# An antibody Fv against an aspartate racemase

Target, an aspartate racemase from Anaerolineales (possibly a single domain): MPNNKNPIIGIVGGLGPQAGVDLASKIIDQTISSADQDHISVISVSMPSIVVDRTQFLLGNVDENPGVAIAEIVETLERCGADVVGIPCNTAHSSSIFDKIRQDISIRHSSVKLLDMVAETVNFVCQKLS

Starting Fv, heavy and light chains: VH: QVQLQQSGPELVRPGVSVKISCKGSGYSDPKIKIHWVKQSHAKSLEWIGVFRRSNDKANYNQKFKGRATMTVDKSSSTAYMELARLTSEDSAIYYCARVELDKSGKYINYYWGQGTSVTVSS VL: DIVLTQSPASLAVSLGQRATISCRASESLLVDGVNLLNWFQQKPGQPPKLLISAASLLQSGVPARFIGSGSGTDFSLNIHPVEEDDTAMYFCQQASPSSTTFGGGTKLEIK

Predicted structure:
């Protein structure tokens, strides 16, 4: 199909707040174009107040797993049309947090693709634009 | 602001139990954790365990498992730690500590009781 | 159990100088990019007070002259400049979710 079918990139923002903005900026930078319409579509959801601190969870000071709230944000991004979701937060990719997110996706039978690092998200975008 | 008041000193004989109270406020909050810590006369610190309001269960240091029992009475906002079958090695100061995140979610608030002295002697 | 070895056991430092306290763990405390180590201060007649979490995160209200560093098995607490109010015992603590242990403590005195 000679179609212009680009994926829609979802960003879990607010983890911290600047990391989501940096990822969006890096995605934009991968497009070599003079037209706005050539850029990949991005949906960002920044809900920092609903996600417990990842470091304090790992330290055992907070019992609520931040993966629960992050999984809800991923679901929101999916409903908005995101095909691929980036989570620009290193501590969110720890096994105890990230496994919770993957478990939710599996239970919902979701086809969304999670990318675990900013670099992986940018590389995915680069591949799609070439 | 949060003040933890522990029960007074205990002088007991070997083989009995002691139950230490730790009165505070807001223990109905499911985010509350209450730690118990032993400090011996050599000033070394030993973690006894933590009671988690989130599931109303305790996790114990293996050294104290089977002898220590931690509970919380939500209505009186009082935490308890009972230590059974005391020996002279149990003579120490016992602290309760409430742990919660601050409003920013970045820092933790540790609120300590004043300590309860337990002396086990014949 | 993870054993924490502090050194020195006792330290006397002149006012305004640097105090360095070491904590060594019997196994790595680095879990998923986070060092599960805290530093506590205990002044005479008082309960412990948290100074630093996650090896280097300075707690609210703690002066910036307290600096935690290190990773894996080797950690240090630096106090510079040392003030008279710093006379205390200092403990490192490993913060495993299932269990926790403390170092043996370091007594800091001001000359």
């Amino acid at each position: 199909m000679p179609n212009n079918k680009n994926p829609i990139i979802g960003i879990v923002g607010g983890l911290g707040p600047q990391a989501g903005v940096d990822l969006a900026s890096k995605i934009i930078d991968q497009t070599i174009s003079s037209a706005d319409q050539d850029h990949i579509s991005v949906i960002s959801v920044s809900m920092p107040s609903i996600v417990v601190d990842r470091t304090q969870f790992l330290l055992g000071n907070v019992d609520e797993n931040p993966g629960v709230a992050i999984a809800e944000i991923v679901e929101t991004l999916e409903r908005c049309g995101a095909d691929v979701v980036g989570i620009p937060c290193n501590t969110a990719h720890s096994s105890s947090i990230f496994d919770k997110i993957r478990q939710d996706i599996s239970i919902r039978h979701s086809s969304v693709k999670l990318l675990d690092m900013v670099a992986e998200t940018v590389n995915f975008v680069c591949q799609k634009l070439s | 602001q949060v003040q933890l008041q522990q029960s007074g000193p205990e002088l007991v004989r070997p083989g009995v139990s002691v139950k230490i109270s730790c009165k505070g406020s807001g223990y109905s909050d499911p985010k509350i954790k209450i730690h118990w810590v032993k400090q011996s006369h050599a000033k070394s610190l030993e973690w006894i365990g933590v009671f988690r309001r989130s599931n109303d269960k305790a996790n114990y240091n293996q050294k104290f498992k089977g002898r220590a029992t931690m509970t919380v009475d939500k209505s009186s906002s009082t935490a308890y730690m009972e230590l059974a079958r005391l020996t002279s090695e149990d003579s120490a100061i016992y602290y309760c500590a409430r742990v919660e995140l601050d409003k920013s979610g970045k820092y933790i608030n540790y609120y300590w009781g004043q300590g309860t002295s337990v002396t086990v002697s014949s | 159990d993870i054993v924490l070895t502090q050194s020195p056991a006792s330290l006397a430092v002149s006012l305004g100088q640097r105090a360095t306290i070491s904590c060594r763990a019997s196994e790595s405390l680095l879990v998923d990019g986070v060092n599960l180590l805290n530093w506590f201060q205990q002044k005479p007649g008082q309960p412990p007070k948290l100074l630093i979490s996650a090896a280097s995160l300075l707690q609210s209200g703690v002066p910036a002259r307290f600096i935690g560093s290190g990773s894996g098995t080797d950690f240090s607490l630096n106090i510079h400049p040392v003030e008279e109010d710093d006379t205390a015992m200092y403990f490192c603590q490993q913060a495993s979710p299932s269990s926790t242990t403390f170092g043996g403590g370091t007594k800091l005195e001001i000359k």

The site centered on target Gln56, Leu58 and Leu59, which lay in a helix, and the adjoining loop from Gly60 to Asp63. The heavy chain faced Gln56 and the loop, while the light chain met both leucines and reached target Ser94 and Ser95. Residues are numbered sequentially along each chain. All structures and binding outcomes were computed, not measured.

## Around target Leu59 and Asp63

Round 1 tested light L36M in CDR-L1, where Leu36 rested against target Leu59. With this replacement, the target was predicted to be engaged less well than by the starting design, which was kept. The variant could not be placed reliably, so its contacts were unknown. Branched leucine may have fitted this hydrophobic spot better than the more flexible methionine.

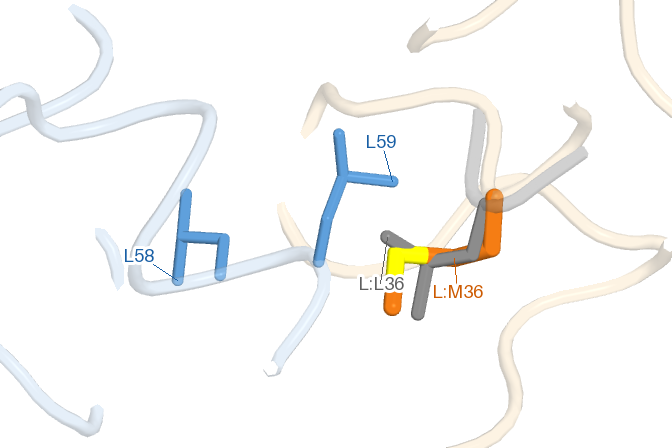
Light L36M near target Leu58 and Leu59, with the old side chain gray, the new one orange and target residues blue. The close-ups each come from a single predicted structure, whose polar contacts are dashed; only those that persist from model to model count as bonds in the text.

Round 2 tested heavy R52S in CDR-H2, where Arg52 lay against target Asp63 in a salt bridge. The replacement strengthened predicted binding and was carried forward. Ser52 only grazed Asp63, and heavy Lys33 shifted its packing from target Asp63 to Val62. The contacts did not explain the gain, though arginine may have been redundant with Lys33 already pairing with that carboxylate.

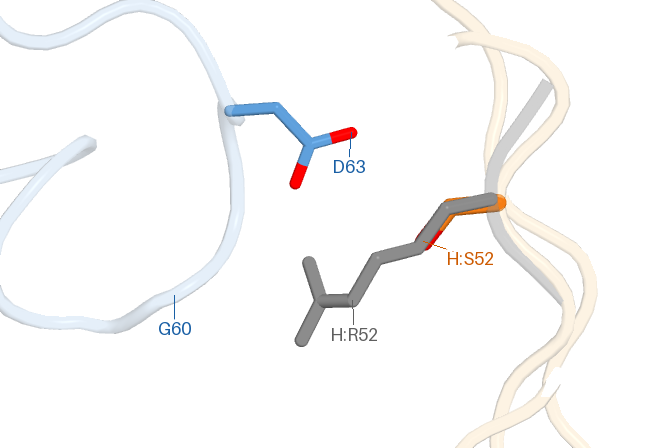
Heavy R52S near target Gly60 and Asp63.

Round 3 tested light A54D in CDR-L2, where Ala54 brushed target Thr55 and Leu59. The variant showed greatly reduced binding in the prediction and was dropped. No dependable pose emerged. A carboxylate beside Leu59 would probably have lost water without gaining a charged partner.

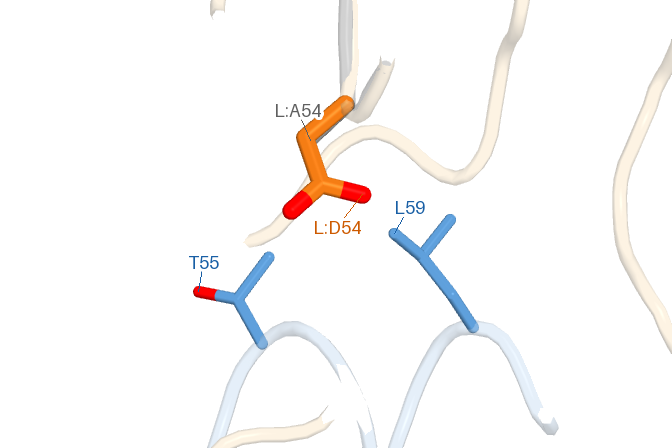
Light A54D, laid onto the earlier design's pose, near target Thr55 and Leu59.

## The heavy CDRs and light CDR-L3

Round 4 combined heavy I108A and light T100R. Heavy Ile108 in CDR-H3 leaned on target Asn61, while light Thr100 in CDR-L3 had no consistent contact. Against the best design so far, the computed outcome was positive for binding, and both replacements were kept. Ala108 still met Asn61, and Arg100 hydrogen-bonded to the backbone of target Leu59. Heavy Lys33 and Val99 also gained packing against target Gly60 and Asn61, respectively. Arginine's reach and the room freed by alanine were both plausible causes, but neither was isolated.

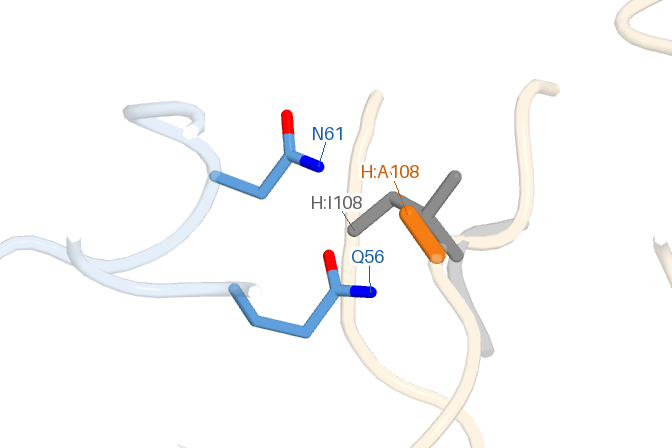
Heavy I108A near target Gln56 and Asn61.

Round 5 tested heavy S54K/Y107F. Ser54 in CDR-H2 sat against target Asp63 and hydrogen-bonded to it, while Tyr107 in CDR-H3 skimmed target Gln56. The predicted affinity roughly equaled that of the best design so far, which stayed in place. Lys54 touched Asp63 without the hydrogen bond, and Phe107 remained peripheral. Heavy Ser52 picked up a hydrogen bond to Asp63 and heavy Lys33 moved its packing back there from Val62, perhaps compensating.

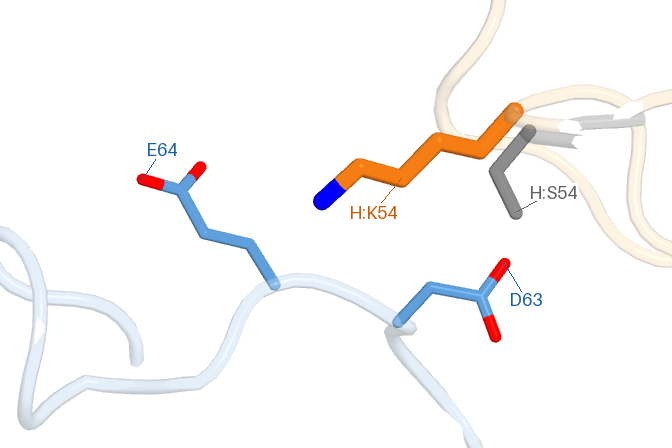
Heavy S54K near target Asp63 and Glu64.

Round 6 tested heavy S28D/K33D in CDR-H1. Ser28 had no lasting contact. Lys33 lay along target Gly60, Asn61 and Val62, hydrogen-bonded to the Gly60 backbone and formed a salt bridge with Asp63. Taken together, the replacements appeared to disfavor modeled binding and were discarded. Asp28 stayed clear of the target, Asp33 only brushed Gly60 and Asn61, and heavy Val99 lost its contact with Asn61. Reversing the charge near Asp63 was the likelier cause, although K33D was not tested alone.

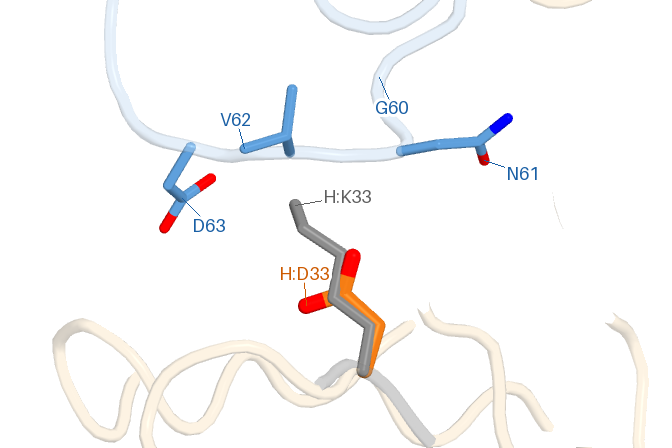
Heavy K33D near target Gly60, Asn61, Val62 and Asp63.

Round 7 tested heavy Y107F alone, at the tyrosine that skimmed target Gln56. With it in place, the target was predicted to be engaged about as well as by the best design so far, and tyrosine was retained. Phe107 made the same glancing contact, suggesting that the hydroxyl contributed little.

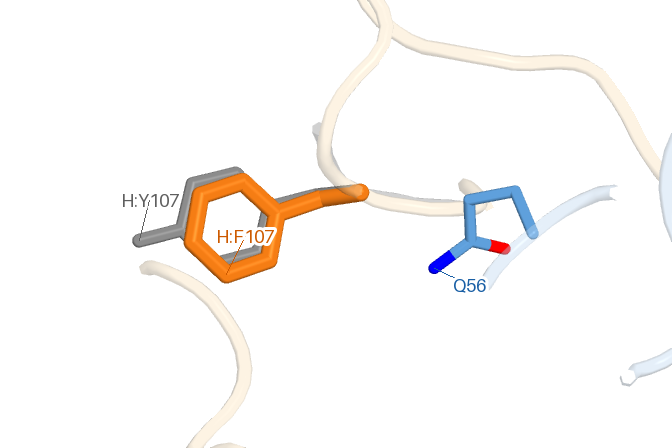
Heavy Y107F near target Gln56.

## CDR-L1 and the surroundings of target Gln56

Round 8 tested light D32N in CDR-L1, where Asp32 by then rested against target Ser95. The replacement strengthened computed binding and joined the best design so far. Asn32 settled against target Asn90 and Ser94. It hydrogen-bonded to both the side chain and backbone of Asn90, and its own backbone bonded to Asn90 and Thr91. Light Val34 gained contact with Thr91, and heavy Lys33 traded packing against Val62 for Asp63. An amide can donate as well as accept hydrogen bonds, which probably suited this uncharged polar patch better than a carboxylate.

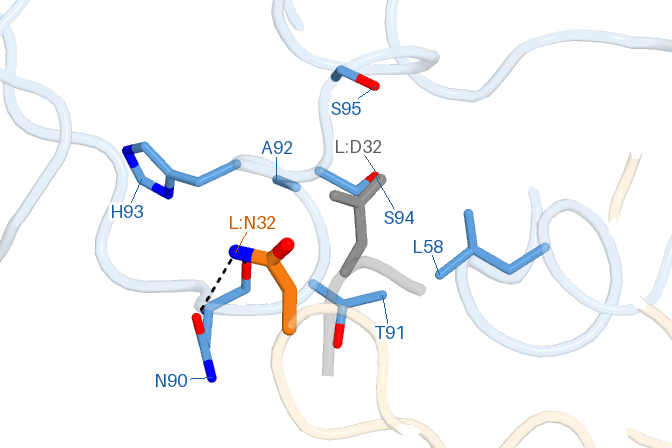
Light D32N near target Leu58 and the stretch from Asn90 to Ser95.

Round 9 tested heavy Y107L, again at the tyrosine bordering target Gln56. The variant showed essentially unchanged predicted binding and was not adopted. Leu107 grazed Gln56 just as the aromatic residues had, so the ring also seemed dispensable.

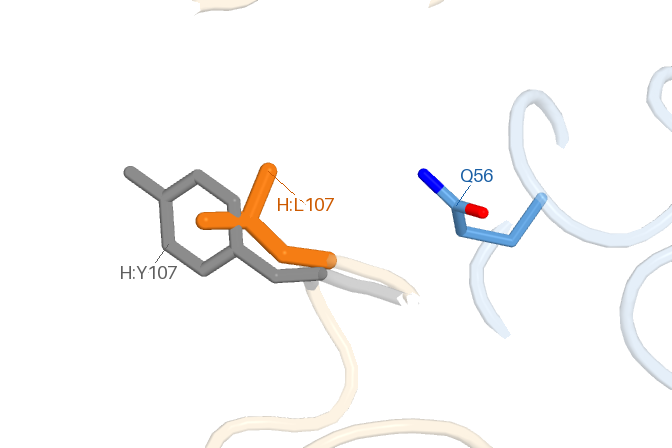
Heavy Y107L near target Gln56.

Round 10 combined heavy S52T and light V31A. Heavy Ser52 lightly touched target Asp63, and light Val31 in CDR-L1 brushed target Leu58 and Ser94. Against the best design so far, the computed outcome was negative for binding, and neither was kept. Thr52 remained marginal, while Ala31 grazed only Leu58. Light Asn32 lost its hydrogen bond to the Asn90 backbone. Heavy Lys33 exchanged packing against Gly60 and Asp63 for a Val62 contact and a bond to the Gly60 backbone. Either replacement might have unsettled these neighbors.

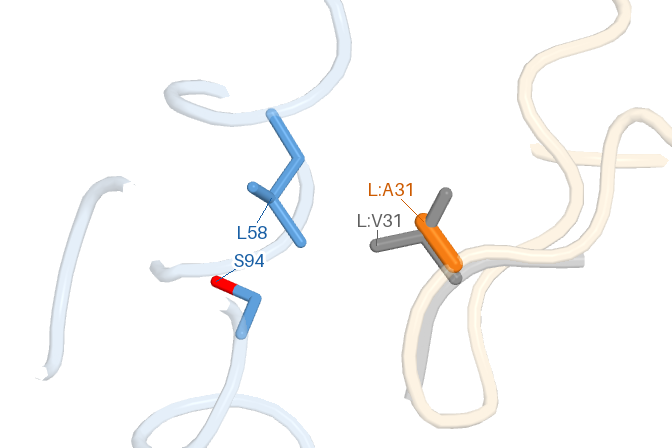
Light V31A near target Leu58 and Ser94.

Round 11 tested heavy A108G, where Ala108 lay against target Asn61. The modeled affinity about matched that of the best design so far, so alanine stayed. Gly108 gave up the Asn61 contact but formed a backbone hydrogen bond to target Gln56, apparently an even exchange.

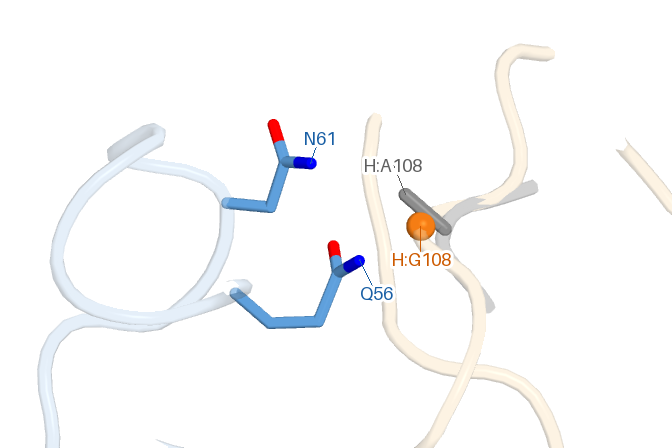
Heavy A108G near target Gln56 and Asn61.

## The light-chain rim and CDR-H2

Round 12 tested light V31I/S53R. Val31 bordered target Leu58 and Ser94, and the framework residue Ser53 made faint contact with target Gln56 and Leu59. Together, the replacements appeared to disfavor binding strongly in the prediction and were set aside. Ile31 kept valine's marginal contacts, while Arg53 pressed against Leu59. A bulky charge beside that leucine may have been costly, but an effect of Ile31 could not be excluded.

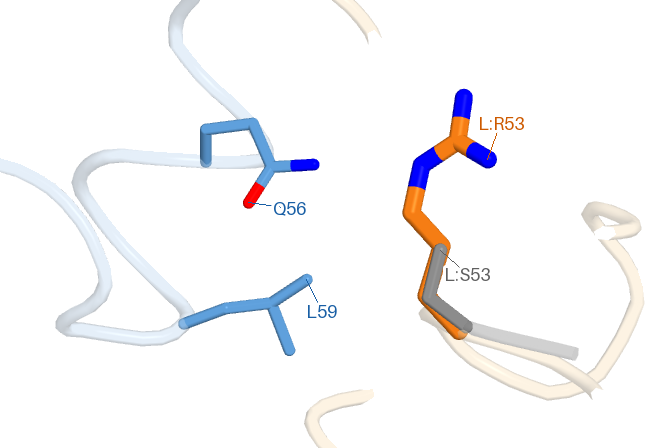
Light S53R near target Gln56 and Leu59.

Round 13 tested light L37T in CDR-L1, where Leu37 only just reached target Leu59. With threonine in place, predicted engagement was about level with the best design so far, and leucine was retained. Thr37 was equally peripheral, which probably explained the tolerance for a smaller, polar side chain.

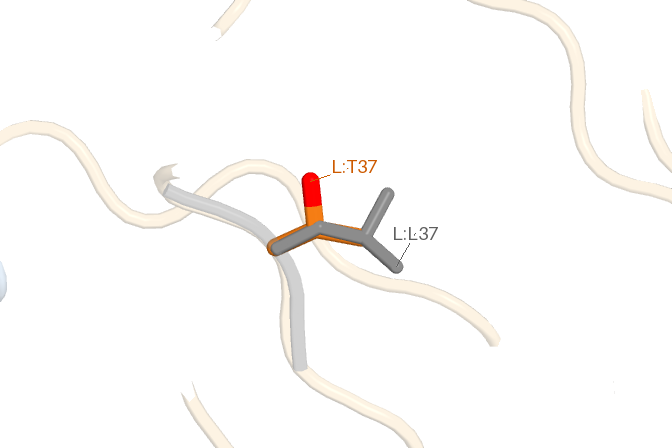
Light L37T, with no target residue close enough to be drawn.

Round 14 tested heavy S54K alone, replacing the serine that touched and hydrogen-bonded to target Asp63. It left predicted binding about unchanged and was not carried forward. Lys54 lay against Asp63 with neither a hydrogen bond nor a salt bridge, while heavy Lys33 gained a bond to the target Gly60 backbone. As in round 5, extra positive charge here seemed to add little.

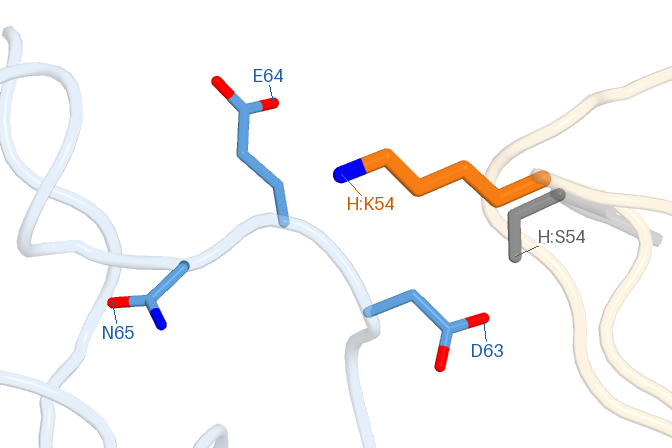
Heavy S54K near target Asp63, Glu64 and Asn65.

## The interface as a whole

The best design overall came from round 8 and carried heavy R52S/I108A and light D32N/T100R. It was predicted to bind far better than the starting Fv, with a confidently modeled interface.

Its sequences: VH: QVQLQQSGPELVRPGVSVKISCKGSGYSDPKIKIHWVKQSHAKSLEWIGVFSRSNDKANYNQKFKGRATMTVDKSSSTAYMELARLTSEDSAIYYCARVELDKSGKYANYYWGQGTSVTVSS VL: DIVLTQSPASLAVSLGQRATISCRASESLLVNGVNLLNWFQQKPGQPPKLLISAASLLQSGVPARFIGSGSGTDFSLNIHPVEEDDTAMYFCQQASPSSRTFGGGTKLEIK

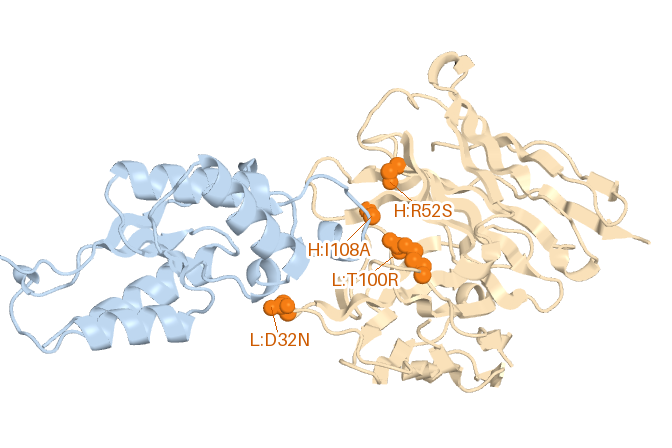
The whole final complex, with the target pale blue, the binder pale orange and side chains that differ from the start as orange spheres.

Along the target's Gly60 to Asp63 loop, the predictions favored lysine at heavy 33 to pair with Asp63, and serine over arginine at heavy 52. Heavy Val99, Leu101 and a small residue at 108 supplied packing around target Gln56, Asn61 and Val62. The heavy Lys106 backbone hydrogen-bonded to Gln56, and heavy Tyr110 to Asn61.

At target Leu58 and Leu59, the predictions favored a nonpolar surface, provided by light Val34, Leu36 and Ala95, with light Arg100 reaching the Leu59 backbone. Target Asn90 and Thr91 were better served by a neutral amide than by an acid at light 32.

Heavy 54, heavy 107 and light 37 tolerated the replacements tried, without predicted gain. The predictions argued against methionine at light 36 and especially aspartate at light 54. Less certainly, because they came in pairs, they also argued against an acid at heavy 33, arginine at light 53, threonine at heavy 52 and changes to light Val31.